# Mutations in a minibinder against a Phascolarctobacterium alpha-E domain-containing protein

The target is an alpha-E domain-containing protein from Phascolarctobacterium, or possibly one domain of it.

Target sequence: MGIISLEKSNHLYWLGRYSERAFTTIRTFMDAYDTMLDQDPNAYKHICEKLHIPDVYGSKEVFIVNYLFDETDPNSIYRNLSRACDNASVMRDMISSTALGYVQLALDVMEDAKKETFCLLHLQQVLDDLYAFWGCIDDYVESSACRNIMKTGRYIERLDLYIRLDYDKKAMELAYERMAYRLQRSRAAYNEDNFKIVSDAINDKKGGNLSFILPNLNNIFKD

Starting binder sequence: MLSKKTEKNLKEALKLLKKYASKALAMDVERKFKKAKKEGDQKAGEEAFEAYYPYAEKRKKAFEN

Modelled complex:
């Protein structure tokens, strides 16, 4: 009904961004886990390089613990889930108590994993809770603008990570299409010049590394 | 010194995860199994089975034909 304020839009956008950041980085971690443990003790450094995070870990053993669980590390999976949960808490009245509940459950799984003998199944449980969160967004959030602001954040983050992680062109194109669709339906003002730069680069048939558009991508929603 | 029962149980969990879950989870179970077997660590083997088998069984039930 009414226009969503810039403050509320920012919380909804970052809820989407942090939820997807946690989701895709968890999948990246899970896919690399066996290699890190058994094949290449330096494999974690490639993750750091691609994600543009500092290698402050020193070993694969420290990376596995701290990248997952260090709440003081702004790049850790735990911290990104915590930030998603913070934004969900602030926006509880707009997203529903049930949607907030699934983000809280995802964070609780990380707390359990930290206190228990870690196994990779803990991370699968987090992914499943994040899927349930998005299902609740679709079922319980009546405001189309609210849903689409969150999904704009989700797909901006997904495209950003797919570019950093060198996903294939079809995956990037799909993430872009989803982002563009949701951005238009969010009814939010956005930076059209940055959007055009991203659109042109994604639709360019010459391939190549797209990291140069990351600043433009990350400033589409921020006006 | 893993018991034959524990080895059989872990092989079954591995089989189910490969077919009904994901490569990442299957590889985690396989790694834990190989390590427990190499070190003769019966407790580690049992813990790996208990962590993964209930999930693997639920996946099979939900996704088999």
């Amino acid at each position: 009904m009414g226009i969503i304020s810039l403050e509320k839009s920012n919380h909804l956008y970052w809820l989407g961004r942090y939820s997807e950041r946690a989701f895709t980085t968890i999948r990246t971690f899970m896919d690399a886990y066996d290699t890190m443990l058994d094949q290449d003790p330096n494999a974690y450094k490639h993750i750091c390089e691609k994600l543009h995070i500092p290698d402050v870990y020193g070993s694969k053993e420290v990376f596995i613990v701290n990248y997952l669980f260090d709440e003081t590390d702004p790049n850790s999976i735990y911290r990104n889930l915590s930030r998603a949960c913070d934004n969900a808490s602030v926006m509880r009245d707009m997203i529903s108590s049930t949607a907030l509940g699934y983000v809280q459950l995802a964070l609780d799984v990380m707390e359990d994993a930290k206190k228990e003998t870690f196994c990779l199944l803990h991370l699968q449980q987090v992914l499943d809770d994040l899927y349930a969160f998005w299902g609740c967004i679709d079922d319980y959030v009546e405001s189309s603008a609210c849903r689409n602001i969150m999904k704009t954040g989700r797909y901006i983050e997904r495209l950003d990570l797919y570019i950093r992680l060198d996903y294939d062109k079809k995956a990037m194109e799909l993430a872009y299409e989803r982002m563009a669709y949701r951005l238009q339906r969010s009814r939010a003002a956005y930076n059209e010049d940055n959007f055009k730069i991203v659109s042109d680069a994604i639709n360019d048939k010459k391939g190549g590394n797209l990291s140069f558009i990351l600043p433009n991508l990350n400033n589409i929603f921020k006006d | 010194m893993l018991s034959k029962k524990t080895e059989k149980n872990l092989k079954e969990a591995l089989k189910l995860l490969k077919k009904y879950a994901s490569k990442a989870l299957a590889m985690d179970v396989e790694r834990k199994f190989k390590k427990a077997k190499k070190e003769g660590d019966q407790k580690a083997g049992e813990e790996a089975f208990e962590a993964y088998y209930p999930y693997a069984e639920k996946r099979k039930k939900a996704f088999e034909n």

All structures and binding effects described here are computed estimates and await confirmation by experiment.

## Helix 2 and the neighboring helix 3

The first mutant introduces Ala24→Gln and Met27→Arg into helix 2 of the starting binder, which has no reliable pose from which to read contacts. Carrying both mutations, the binder is greatly improved in predicted binding and becomes the incumbent, the design on which further mutants are built. Gln24 hydrogen-bonds to target Asp31, while Arg27 lies against target Asp34 and forms a salt bridge with Asp38. A hydrogen-bond donor and a positive charge plausibly suit this acidic stretch better than two nonpolar residues, although their contributions cannot be separated.

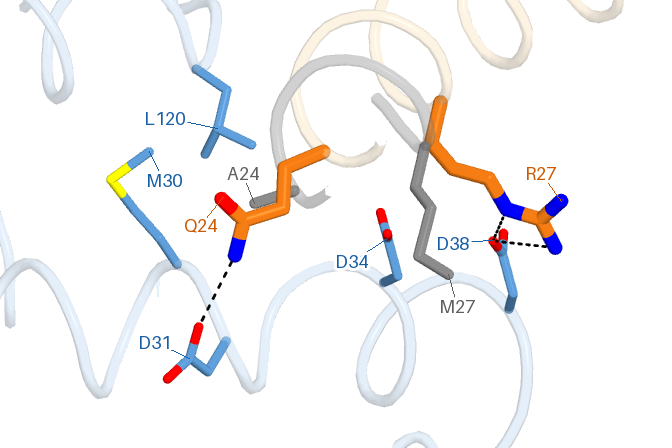
Ala24→Gln and Met27→Arg near target Met30, Asp31, Asp34, Asp38 and Leu120, with old side chains gray, new ones orange and target residues blue. In every panel, a dashed line is a polar contact in that particular model; the text counts only contacts that most of the models share.

Leu2→Phe alters a loop residue with no stable target contact, and Ala51→Ser a helix 3 residue that grazes target Cys119 and Leu121. Upon these mutations, the complex is predicted to form about as readily, so the incumbent stays. Phe2 gains no contact and Ser51 keeps the same glancing ones, leaving the interface much as it was.

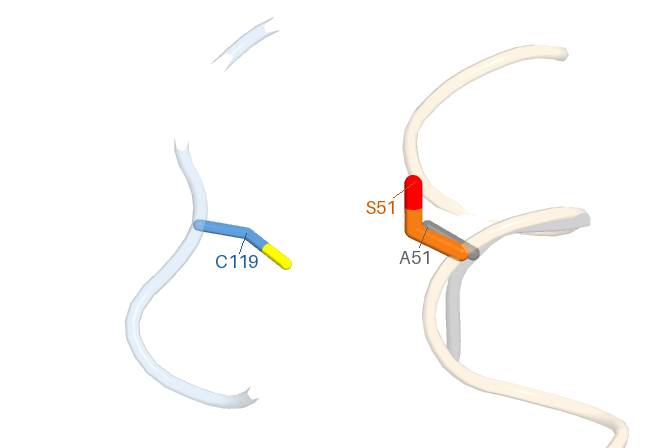
Ala51→Ser beside target Cys119.

The next mutant combines Gln24→Gly, Arg27→Ala, Asp28→Tyr and Tyr52→Phe. In the incumbent, Gln24 and Arg27 engage the target's aspartates. Binder Asp28 rests on target Leu120 and hydrogen-bonds to its backbone, while binder Tyr52 covers target Cys119 and Leu121 and bonds to the backbone of Leu120 and Leu121. Under these mutations, predicted affinity moves sharply downward, and the mutant is discarded. No reliable pose emerges. Several polar anchors disappear at once, including the tyrosine hydroxyl, so no single loss can be blamed.

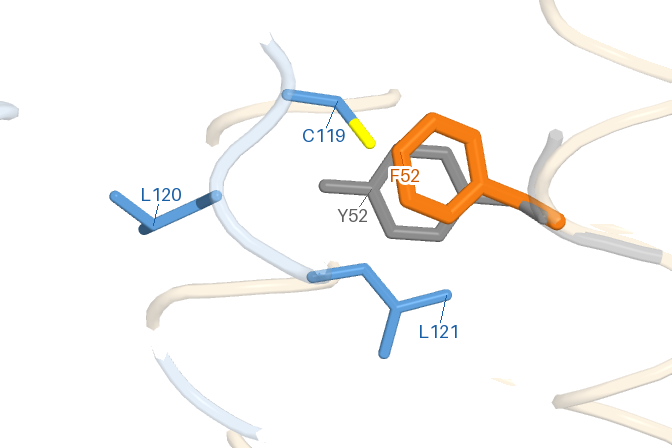
Tyr52→Phe laid onto the incumbent's pose, with target Cys119, Leu120 and Leu121.

Gln24→Met, Arg27→Tyr, Asp28→Glu and Arg31→Lys replace the same three helix 2 contacts together with binder Arg31, which forms salt bridges with target Asp34 and Asp38 and leans on Leu37. Carrying these mutations, the binder is severely impaired in predicted binding and is not retained. The model cannot place it with confidence. Glu28 and Lys31 conserve charge, but Met24 and Tyr27 probably make poorer partners for the target's carboxylates.

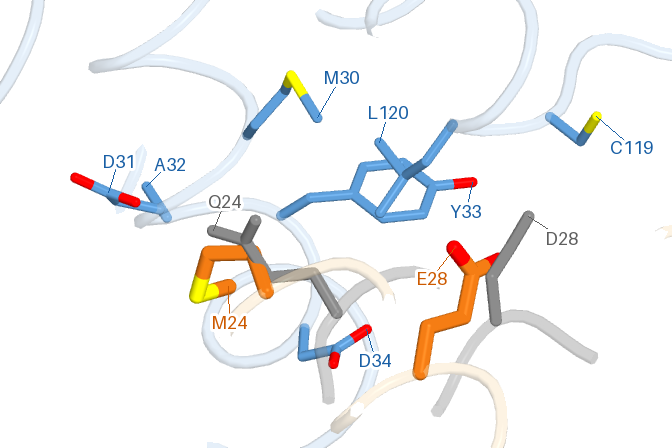
Gln24→Met and Asp28→Glu with target Met30 through Asp34, Cys119 and Leu120.

Gln24→Asn and Arg31→Tyr exchange the binder's partner for target Asp31 and its bridge to target Asp34 and Asp38. Upon this pair of mutations, the modelled complex forms far less readily, and the incumbent stands. The pose is again uncertain. Asparagine keeps the amide but may be too short to reach, and tyrosine has no positive charge. Either change could be responsible.

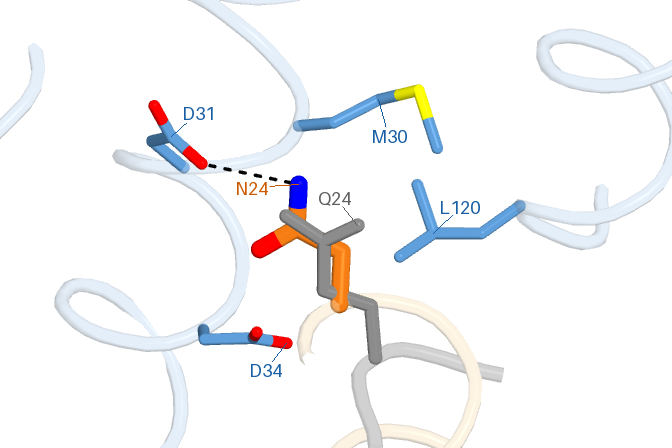
Gln24→Asn with target Met30, Asp31, Asp34 and Leu120.

Gln24→Phe replaces the hydrogen-bond partner of target Asp31, and Ala51→Tyr enlarges the small residue skimming target Cys119 and Leu121. Under the two mutations, computed affinity falls steeply, and neither is kept. Phe24 presses against target Asp31 and Asp34. Tyr51 lies on target Cys119, Leu121 and His122 and hydrogen-bonds to the histidine. The added contact evidently does not help enough, perhaps because a nonpolar ring now covers carboxylates that need water or a polar partner, though crowding by Tyr51 is also possible.

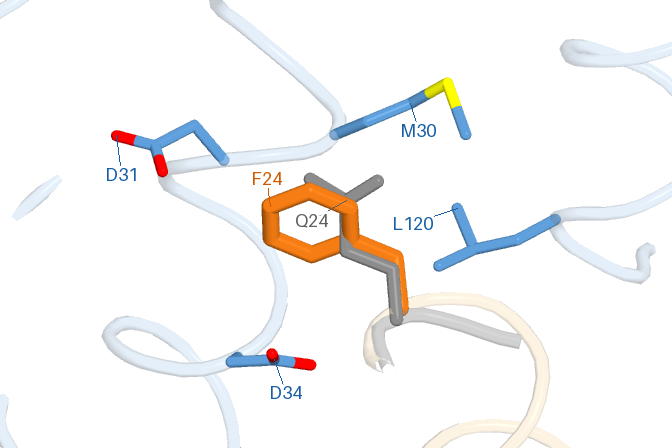
Gln24→Phe with target Met30, Asp31, Asp34 and Leu120.

## Helix 3 and the binder's ends

Arg59→Lys and Phe63→Lys lie toward the end of helix 3, where neither original residue holds a steady contact with the target. Carrying them, the binder is improved in predicted binding and becomes the new incumbent. Neither lysine gains a lasting contact, so the interface does not explain the result. An indirect effect on the helix or on overall charge is conceivable.

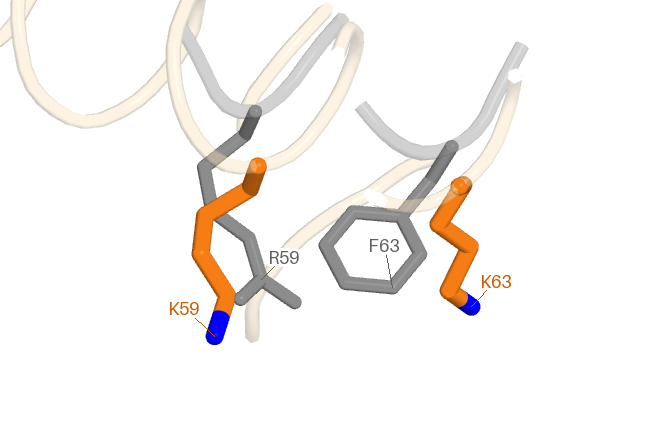
Arg59→Lys and Phe63→Lys, with no target residue close enough to draw.

Ala44→Phe, Glu47→Lys, Ala48→Ile and Ala51→Ser run along helix 3. Ala44 and Ala48 have no persistent target contact, Glu47 brushes target Thr117, and Ala51 brushes target Cys119 and Leu121. Upon these mutations, the complex is predicted to form more readily, and all four pass into the incumbent. Phe44 settles against target Thr117 and Ile48 just reaches Cys119, while Lys47 loses its contact and Ser51 grazes only Leu121. The larger nonpolar side chains may cover this target loop better, but no mutant tests them separately.

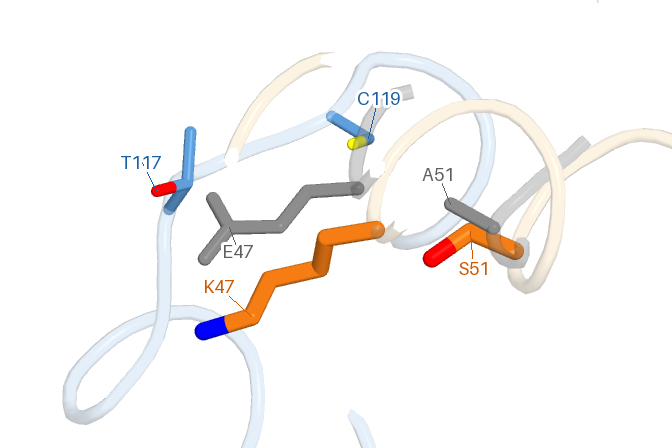
Ala51→Ser and Glu47→Lys near target Thr117 and Cys119.

Leu2→Phe is paired with Leu10→Ala in helix 1, and neither leucine has a regular target partner. Under these mutations, predicted affinity moves downward, and the incumbent is kept. The new residues also lack target contacts, and the decline comes despite a new hydrogen bond from binder Tyr55 to target Asp128. Since Phe2 appeared earlier in a neutral mutant, suspicion falls on Ala10, which may weaken the binder's own packing.

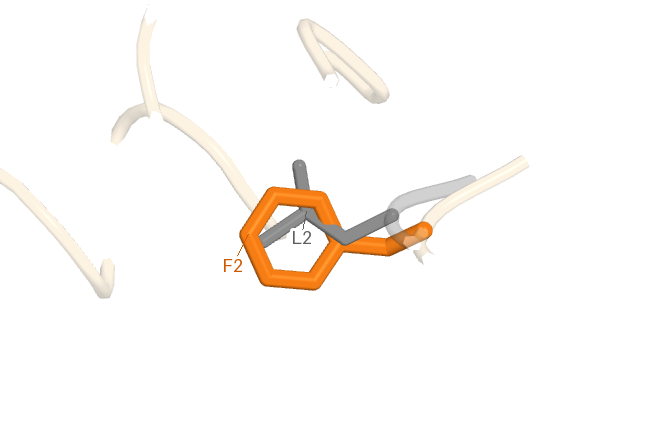
Leu2→Phe, with no target residue within drawing distance.

## The helix 2 face and the binder's outer surface

Gln24→Arg, Leu25→Tyr, Arg27→Lys and Ile48→Leu are introduced together. In the incumbent, Gln24 now rests on target Met30 and hydrogen-bonds to its backbone as well as to Asp31. Leu25 sits against target Leu120, Leu121 and Gln124, Arg27 engages Asp34 and Asp38, and Ile48 skims Cys119. Carrying the four mutations, the binder is essentially unchanged in predicted binding, and the incumbent remains.

Arg24 forms a salt bridge with target Asp31 and contacts Met30 and Leu120. Tyr25 covers target Met30, Leu120 and Leu121 and hydrogen-bonds to Gln124. Lys27 only grazes the target's Asp34 and Asp38, and Leu48 behaves like the isoleucine. Elsewhere, binder Asp28 and Lys32 gain hydrogen bonds to target Tyr33, and Arg31 packs against target Asp34, but Lys32 releases target Cys119 and the Phe118 backbone. Gains and losses appear to cancel.

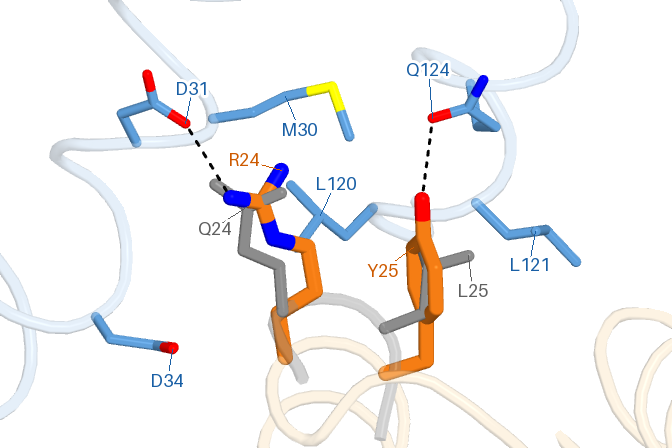
Leu25→Tyr and Gln24→Arg with target Met30, Asp31, Asp34, Leu120, Leu121 and Gln124.

Ser3→Asp, in the opening loop, and Glu39→Asn, in helix 2, replace residues without stable target contacts. Upon these mutations, the modelled complex forms about as readily, and they are not adopted. Both positions remain outside the interface, and added packing of binder Arg31 on target Asp34 brings no evident benefit.

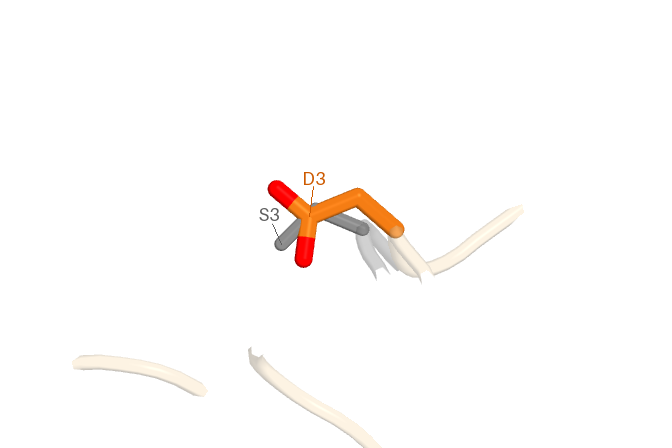
Ser3→Asp, with no target residue near enough to show.

Leu25→Tyr and Arg31→Gln alter the leucine lying on target Leu120, Leu121 and Gln124 and the arginine that contacts target Asp34, Leu37 and Asp38. Under this combination, predicted affinity drops sharply, and the mutant is set aside. It has no dependable pose. Tyr25 was tolerated when Arg31 was present, which points to the lost salt bridges as the likelier cause, although that earlier mutant had other changes that may have accommodated the ring.

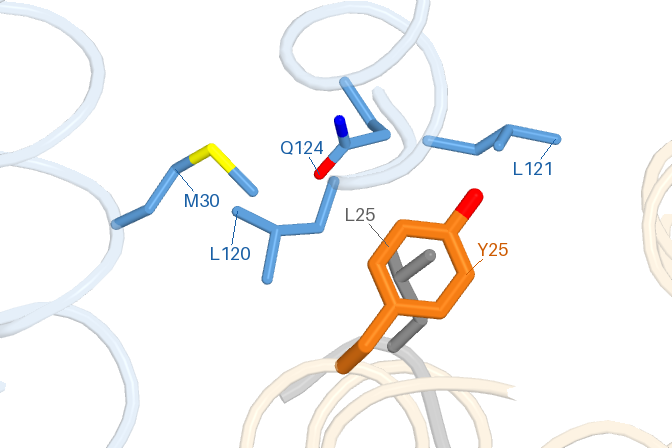
Leu25→Tyr superposed on the incumbent's pose, with target Met30, Leu120, Leu121 and Gln124.

Glu39→Asn and Glu50→Gln neutralize acidic residues in helices 2 and 3, neither in steady contact with the target. Carrying them, the binder is about level with the incumbent in predicted binding and does not replace it. The amides gain no contacts, suggesting that these charges matter little to recognition.

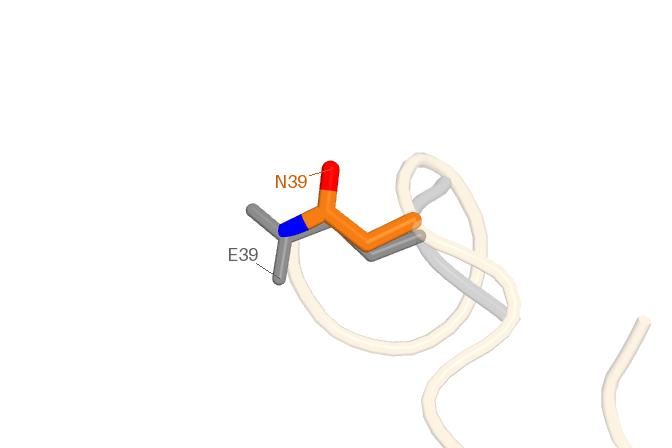
Glu39→Asn, with no target residue close enough to draw.

Gln24→Phe, Arg31→Lys, Tyr52→Gln and Tyr55→Ile span both contacting helices. Gln24 holds target Met30 and Asp31, Arg31 bridges target Asp34 and Asp38, Tyr52 lies along target Cys119 to Leu121, and Tyr55 rests on target Leu121 and Gln124. Upon these mutations, the complex is predicted to form much less readily, and the incumbent stands. No convincing pose is found. Losing both tyrosine rings while disturbing the partners of the aspartates probably weakens both sides of the site.

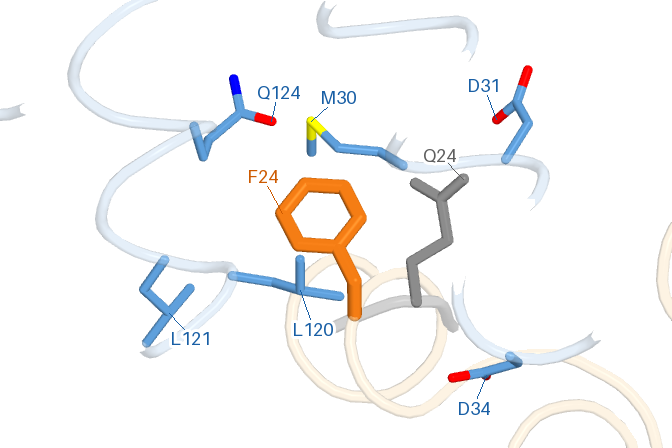
Gln24→Phe with target Met30, Asp31, Asp34, Leu120, Leu121 and Gln124.

Glu39→Asn is combined with Gln42→Glu in helix 3, at positions with no lasting target contact. Under these mutations, computed affinity hardly moves, and the incumbent is retained. Neither replacement engages the target, so the pair seems merely to relocate a negative charge outside the interface.

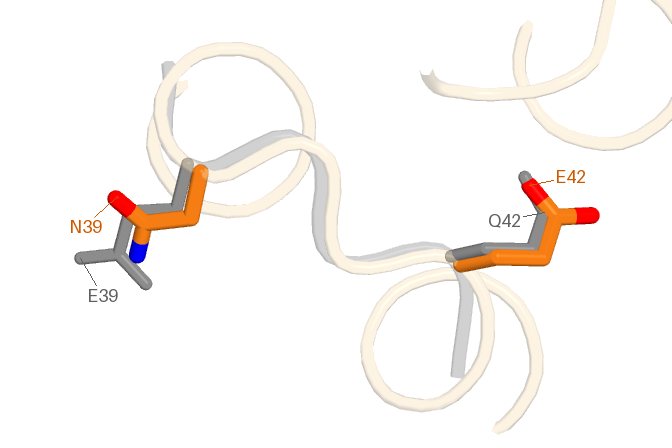
Glu39→Asn and Gln42→Glu, with no target residue within drawing distance.

Leu25→Phe and Arg27→Thr replace the binder's contact with target Leu120, Leu121 and Gln124 and one of its salt bridges to target Asp38. Carrying both, the binder is strongly impaired in predicted binding and is not taken forward. Its placement becomes unreliable. Short, neutral threonine cannot supply the salt bridge, and because position 25 has accepted a ring before, this is the more probable cause. A penalty from Phe25 is not excluded.

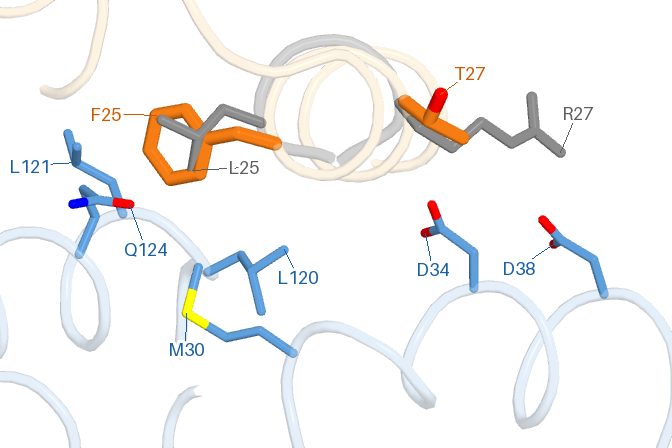
Leu25→Phe and Arg27→Thr laid onto the incumbent's pose, with target Met30, Asp34, Asp38, Leu120, Leu121 and Gln124.

## The complete interface

The best design carries Ala24→Gln, Met27→Arg, Ala44→Phe, Glu47→Lys, Ala48→Ile, Ala51→Ser, Arg59→Lys and Phe63→Lys. It is predicted to bind far better than the starting binder, and its interface is modelled with confidence.

Final binder sequence: MLSKKTEKNLKEALKLLKKYASKQLARDVERKFKKAKKEGDQKFGEKIFESYYPYAEKKKKAKEN

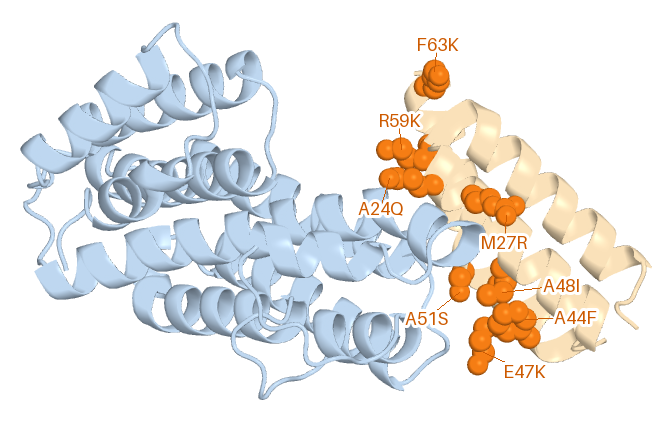
The whole final complex, with the target pale blue, the binder pale orange and side chains that differ from the start as orange spheres.

Opposite the target's acidic helix, the predictions favor long hydrogen-bond donors and positive charges: binder Gln24 for target Met30 and Asp31, and binder Arg27 and Arg31 for target Asp34 and Asp38. Arg24 and Lys27 are tolerated in one combination. Every mutant that replaces Arg31 fares much worse, even with lysine, although each also carries other mutations.

Across the target segment from Thr117 to Gln124, the predictions favor nonpolar packing supported by hydrogen bonds to the target backbone. Binder Leu25, Phe44, Tyr52 and Tyr55 provide the main packing, while Asp28, Lys32 and Tyr52 provide the backbone bonds.

The predictions disfavor combinations that put short or nonpolar residues at binder position 24, remove the positive charge at 27 or 31, or replace Asp28 or Tyr52. Trimming Leu10 may also be costly. The polar exchanges tested at binder positions 3, 39, 42 and 50 make little predicted difference, whereas the lysine pair at 59 and 63 is favored despite making no steady target contact.